# A nanobody against a Bacteroidota anti-sigma factor antagonist

A serine in the middle of a run of three, just where a loop turns into a helix, marks this site on an anti-sigma factor antagonist from Bacteroidota. The binder is a nanobody (VHH), numbered sequentially along its chain rather than by an antibody scheme. All structures and binding effects here come from computational prediction, not laboratory measurement.

Target: MKITIDRTDEGFLVVLNGRVDTTNYNAFENSIAHLYNEKGAAIYLDCSGLDYISSSGLRIFLTLQKKVKVQGGMLKIFAMQPQIKEIFDISGFSSIFSIYPDYETAKHAG

Starting nanobody: QVQLVETGGGLVQPGGSLRLSCTASGFDFSDAIMTWYRQAPGKQRELVAVIIDDEGYTNYTDSVRGRFTISRDNTKNMVYLQMNSLKPEDTAVYYCNVAGNDSWGQGTQVTVSS

Computed backbone of the complex, before any changes:
Amino acid sequence: MKITIDRTDEGFLVVLNGRVDTTNYNAFENSIAHLYNEKGAAIYLDCSGLDYISSSGLRIFLTLQKKVKVQGGMLKIFAMQPQIKEIFDISGFSSIFSIYPDYETAKHAG
Amino acid sequence: QVQLVETGGGLVQPGGSLRLSCTASGFDFSDAIMTWYRQAPGKQRELVAVIIDDEGYTNYTDSVRGRFTISRDNTKNMVYLQMNSLKPEDTAVYYCNVAGNDSWGQGTQVTVSS
């Protein structure tokens, strides 16, 4: 699991690479936890390198969305791999998250 | 190494019921998002149902909603598909999997016919 976080003019760009599972979900959450306190922040989550997500990993996505919304910000997910996107679609999670095909689309969505 | 063994298939009349079982190993089952797929002759494999966790967060493709129920037992590393009100169009080989995995078990054949 590799994560990078860069500040941008629009907020934060978070890039995920690899897997989120029980061996690393705490490390993943610890890496993003400072974003919970960013007031009004737009968080852009690049999932192009995300190969697998466990139940614990999915719960961290939900927690991030909830906490960012409480601070007046927003979470935008983009470039999700087809097999992961299919699970989100059938589970109904696509209605819970703002999911886009790419970064430019995510930036221009309201 | 992910290993998936599907059982419980068979021949059943329209309107009948079957319960499929999947024994899983080689990964942390209790934290896995588990799925059922099916593949009918001449068609692509399609997602049927998903179960996120043991708290019962589940969803289904429209053609089976209300008739099929996915469940899991984390103490036994098993996932189930209860299939009720079966129709001829449900005839397929059924596969379980962990989300994101591209390796498949042998599946179990379900045939709904008079």

That serine is target S55, flanked by S54 and S56, and binder CDR1 lies over the run and nearby target T22. CDR2 reaches target L58 and R59 and, together with the framework, a helix carrying target E86, I87, I90 and S91. CDR3 touches target Y52 and I87. Each variant is compared with its parent, the best design up to that point.

## The serine run, target R59 and target I87

D31→L in CDR1 is predicted to reduce binding. Binder D31 packs against target T22, S54 and S56 and hydrogen-bonds to the serine run through both side chain and backbone. Leucine is similar in size but has no side-chain acceptor, which may explain why no reliable pose emerges. The parent stays.

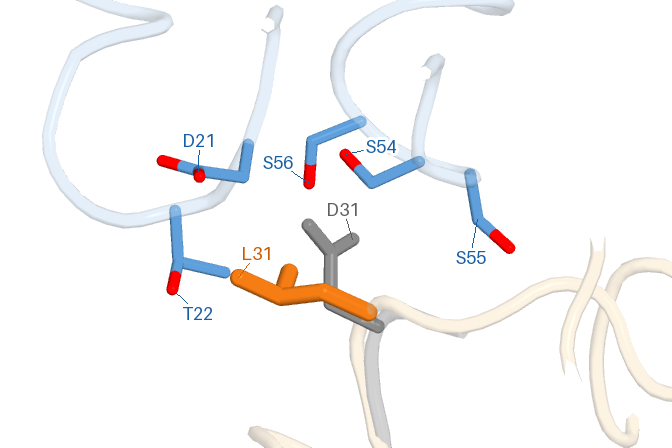
D31→L laid onto the parent's pose near target T22 and S54–S56, with the old side chain gray, the new one orange and target residues blue. The close-ups each come from a single predicted structure, whose polar contacts are dashed; only those that persist from model to model count as bonds in the text.

E55→G + A99→L is computed to be unfavorable, leaving the binder's placement uncertain. Binder E55 forms a salt bridge with target R59, and binder A99 rests on target I87. Lost charge or added bulk could be responsible; the pair cannot tell us which, and neither edit is kept.

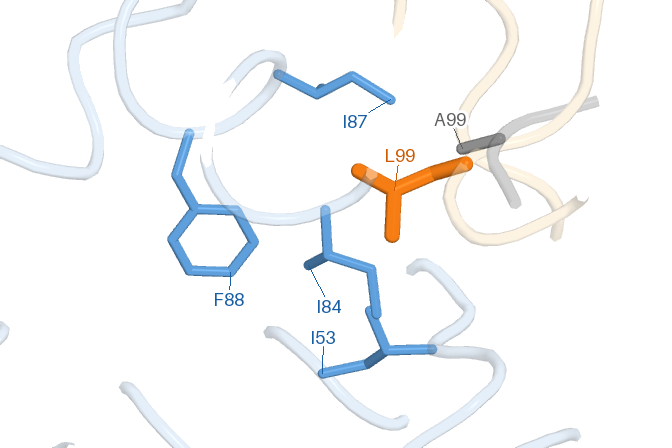
A99→L among target I53, I84, I87 and F88.

A99→P in CDR3 gives what is predicted to be a better binder than the parent. Proline keeps the contact with target I87, while binder I33 now reaches I87 too and binder D31 adds a backbone hydrogen bond to target S55. The ring may steady the loop while offering a compact nonpolar surface. P99 is carried forward.

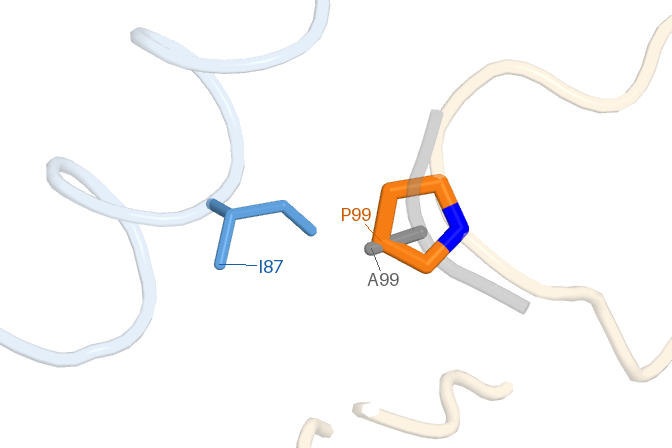
A99→P against target I87.

## CDR1 and CDR2 over the two helices

For D31→S, the prediction is sharply reduced binding, with no dependable pose. Serine can hydrogen-bond, but it is shorter than aspartate and uncharged, so it probably cannot serve target S54 and S56 together. The parent stands.

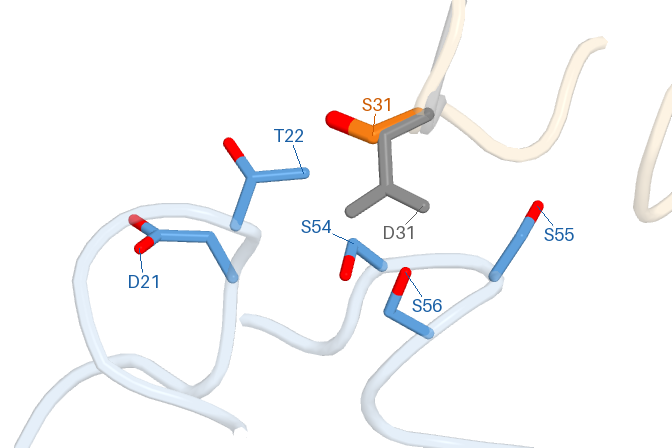
D31→S laid onto the parent's pose, beside target T22 and S54–S56.

D31→H is modelled as strongly unfavorable and is dropped. No trustworthy complex replaces the parent's hydrogen-bond network. The start of a helix exposes backbone NH groups that welcome a negative charge, and histidine's larger, mostly neutral ring is likely a poor substitute.

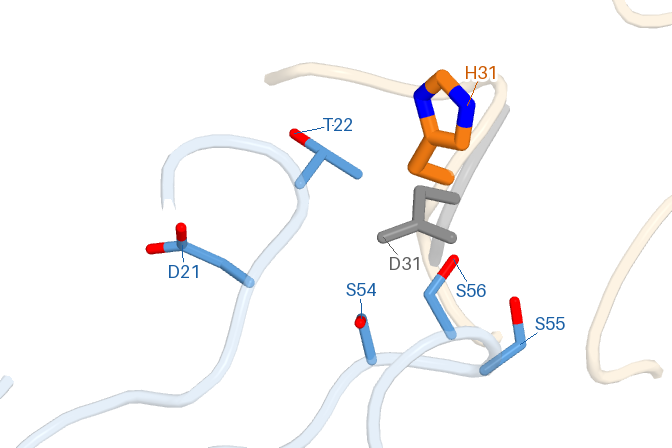
D31→H beside target D21, T22 and S54–S56.

V50→P in CDR2 is expected to bind far more poorly than the parent, which stays. Binder V50 packs against target I90 and S91, whereas the variant has no clear docking position. This position normally lies in a β-strand, where proline's missing backbone NH could disturb the nanobody itself.

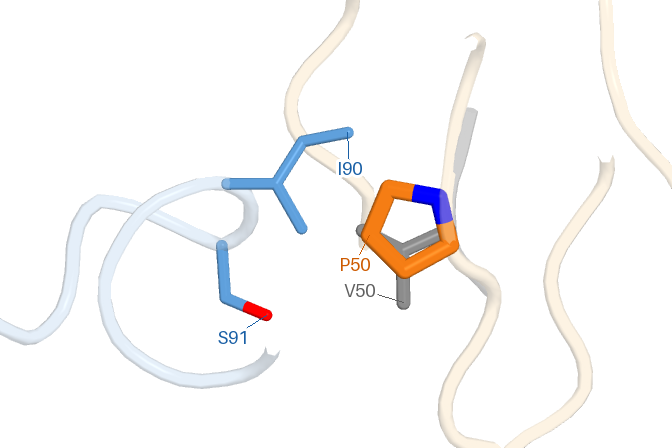
V50→P laid onto the parent's pose, next to target I90 and S91.

D31→F is predicted to weaken binding greatly and is discarded. The model cannot place this binder with confidence. A large nonpolar ring has nothing to offer the target's serine hydroxyls and may crowd the backbone contact with target S55.

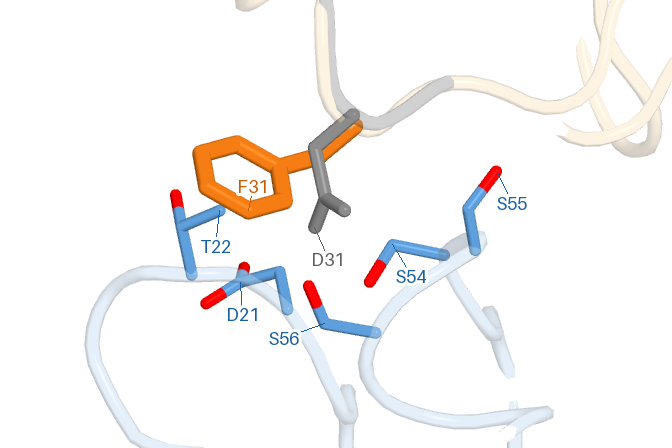
D31→F near target T22 and S54–S56.

A32→G + D53→N comes out strongly unfavorable in prediction, without a settled pose. Binder A32 only grazes target Y52 and S55, while binder D53 forms a salt bridge with target R59. Glycine may loosen CDR1 and asparagine removes the charge, but their effects are not separated. Neither is kept.

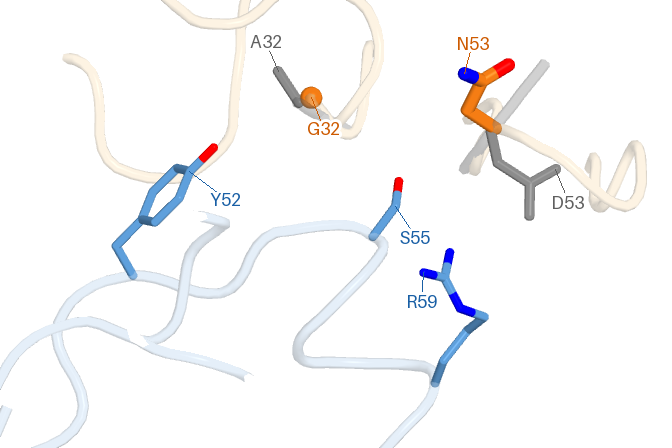
A32→G + D53→N with target Y52, S55 and R59.

A32→Y + N59→R is computed to be a far poorer binder than the parent and is set aside. Binder N59 packs on target I90 and S91 and hydrogen-bonds to the I90 backbone. Both replacements add considerable bulk, and either could account for the lack of a reliable pose.

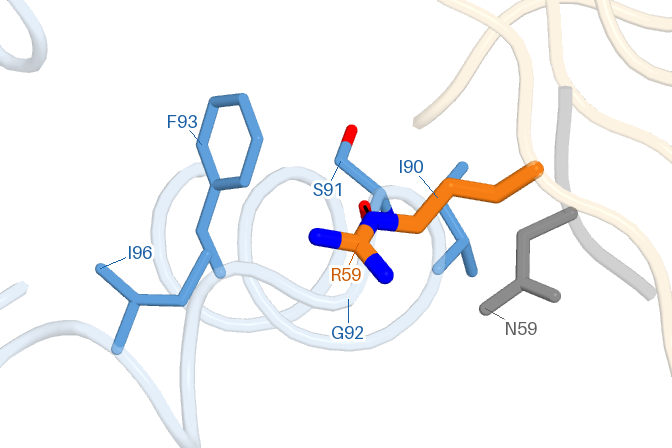
N59→R beside target I90, S91, G92 and F93.

With N59→M, predicted binding falls steeply and the pose becomes uncertain. Methionine could pack against target I90 but cannot donate a side-chain hydrogen bond to its backbone. A short amide seems to suit this helix end, so binder N59 stays.

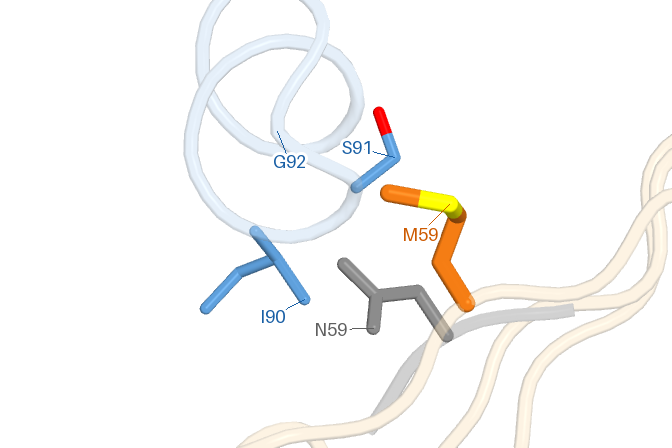
N59→M next to target I90, S91 and G92.

A32→Y alone is modelled as strongly unfavorable, again with no credible pose, and is dropped. Alanine's faint contacts with target Y52 and S55 do not explain this, though tyrosine may simply lack room. This edit could account for the result of A32→Y + N59→R, leaving arginine's own effect unknown.

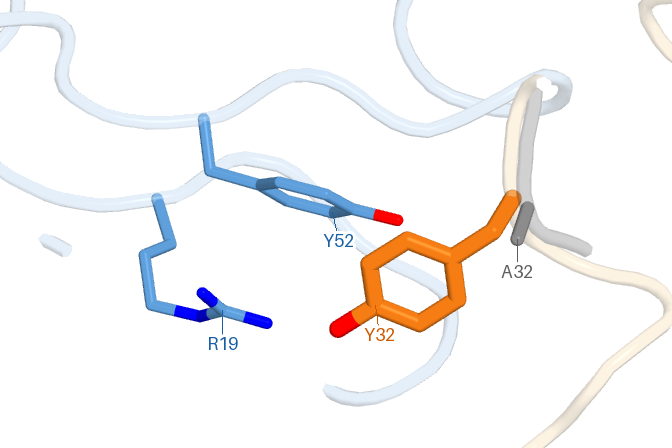
A32→Y laid onto the parent's pose, near target R19 and Y52.

D31→Q is expected to bind much more weakly than the parent, which is retained. No firm pose is found. Glutamine is polar but longer and neutral, so hydrogen-bonding ability alone seems insufficient at the serine run.

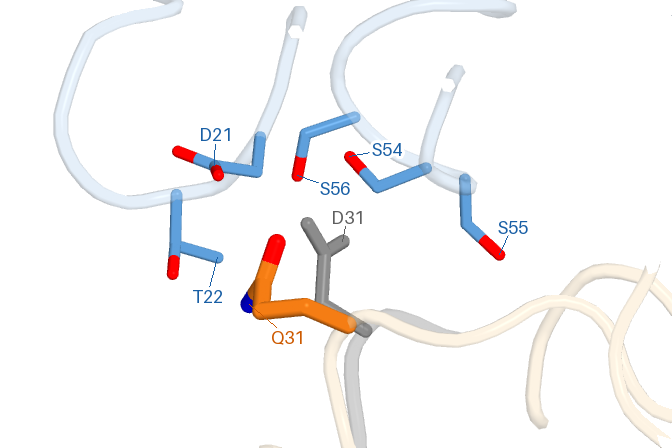
D31→Q laid onto the parent's pose, beside target T22 and S54–S56.

D28→N in CDR1 brings a large predicted drop in binding and is not kept. Binder D28 hydrogen-bonds to target T22, and the variant cannot be positioned reliably. One contact hardly explains so large an effect; the charge may strengthen that bond or help shape the loop.

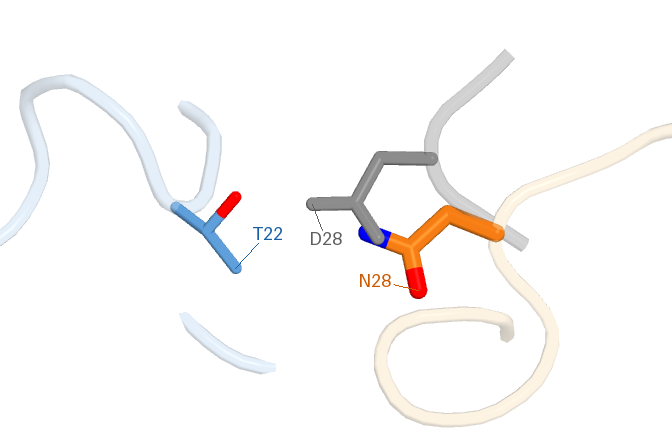
D28→N beside target T22.

## The rim of the site and the serine run

G100→N in CDR3 is computed to be favorable. Glycine only brushes target Q83, whereas asparagine packs against it, plausibly filling space at a polar edge. Binder I52 also gains contact with target S91, although binder I33 leaves target S54 and I87, and binder Y37 loses a hydrogen bond to target E86. N100 joins P99 in the parent.

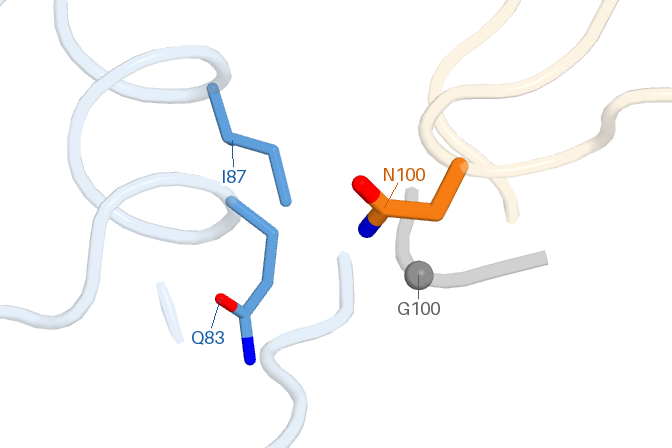
G100→N near target Q83 and I87.

N100→S gives a predicted poorer binder than the parent. Serine trades the packing on target Q83 for a hydrogen bond to the backbone of target D51. Binder I33 recovers its lost contacts, but binder I52 leaves target S91 and binder D31 loses a bond to the target T22 backbone. Asparagine's longer reach may suit this edge better, and it stays.

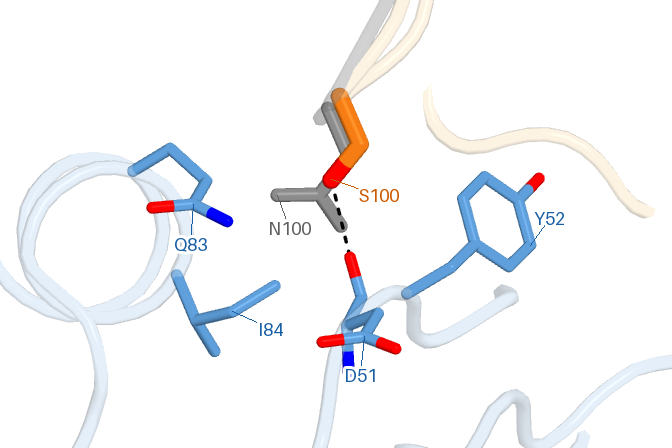
N100→S with the parent laid onto the new pose, among target D51, Y52, Q83 and I84.

Y57→F in CDR2 makes no clear difference to predicted binding. The ring moves from target L62 to target F93, and binder I33 loses contact with target L58. Either aromatic finds a nonpolar partner, suggesting that the hydroxyl matters little in this parent. Y57 is retained.

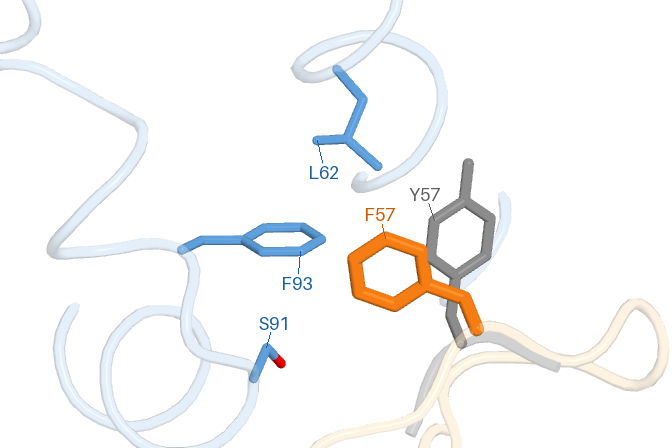
Y57→F near target L62, S91 and F93.

D31→E is modelled as strongly unfavorable and is not adopted. Glutamate keeps the hydrogen bonds to the serine run but loses the one to the target T22 backbone. Binder P99 slides from target I87 to I90, and binder N100 picks up target Y52 and I53. These contacts do not explain the size of the drop, but the extra methylene may push the interface out of register.

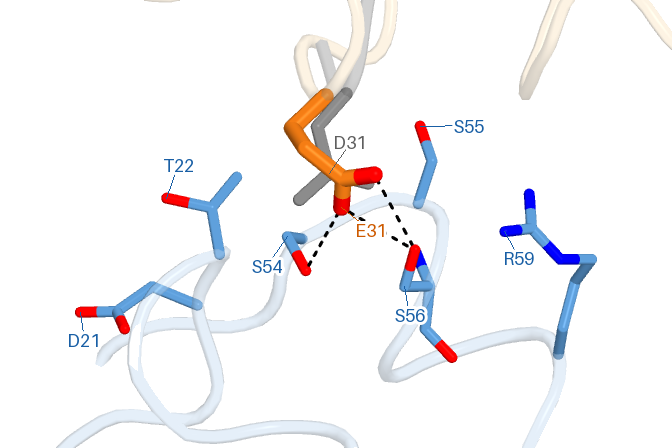
D31→E among target T22, S54–S56 and R59.

E55→G + D102→S is expected to bind better than the parent. Neither position holds a steady target contact before or after, binder E55 having already lost its salt bridge. The pose shifts: binder D31, I33 and T35 gain packing on target S56, S54 and I87, respectively. Binder D31 loses its bond to the target T22 backbone, and binder I52 gives up target S91 and a backbone bond to target S55. The benefit is probably indirect, through loop shape or charge, and cannot be assigned to either edit. Both are kept.

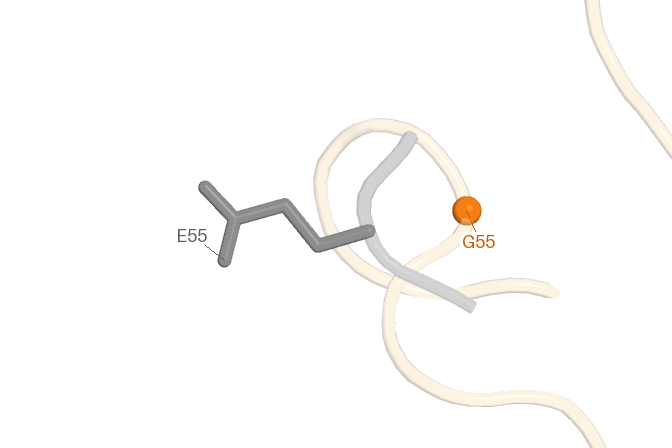
E55→G with the parent laid onto the new pose and no target residue close enough to draw.

## The interface as a whole

The best design carries E55→G + A99→P + G100→N + D102→S. It is predicted to bind far better than the start, though confidence in its interface is only moderate.

Final nanobody: QVQLVETGGGLVQPGGSLRLSCTASGFDFSDAIMTWYRQAPGKQRELVAVIIDDGGYTNYTDSVRGRFTISRDNTKNMVYLQMNSLKPEDTAVYYCNVPNNSSWGQGTQVTVSS

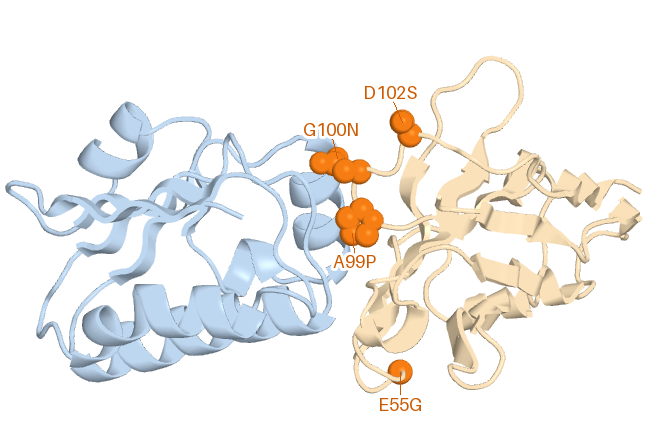
The final complex, with the target pale blue, the binder pale orange and side chains that differ from the start as orange spheres.

The predictions favor aspartate at binder position 31, facing target S54–S56. Leucine, serine, histidine, phenylalanine, glutamine and glutamate all fare worse, suggesting that both charge and short reach matter. They also favor D28 beside target T22 and a small residue at binder position 32. Binder D53 keeps the salt bridge to target R59, although it is never edited alone.

Across target I87, I90 and S91, the modelled interface uses compact nonpolar side chains, notably binder V50 and P99, with framework L47 alongside. Short amides suit the edges: binder N59 bonds to the target I90 backbone, and binder N100 ends up among target D51, Q81 and Q83. Binder position 57 accepts either aromatic tried.

On these predictions, avoid replacing either CDR1 aspartate at 28 or 31, and avoid tyrosine at binder position 32, proline at 50 and methionine at 59.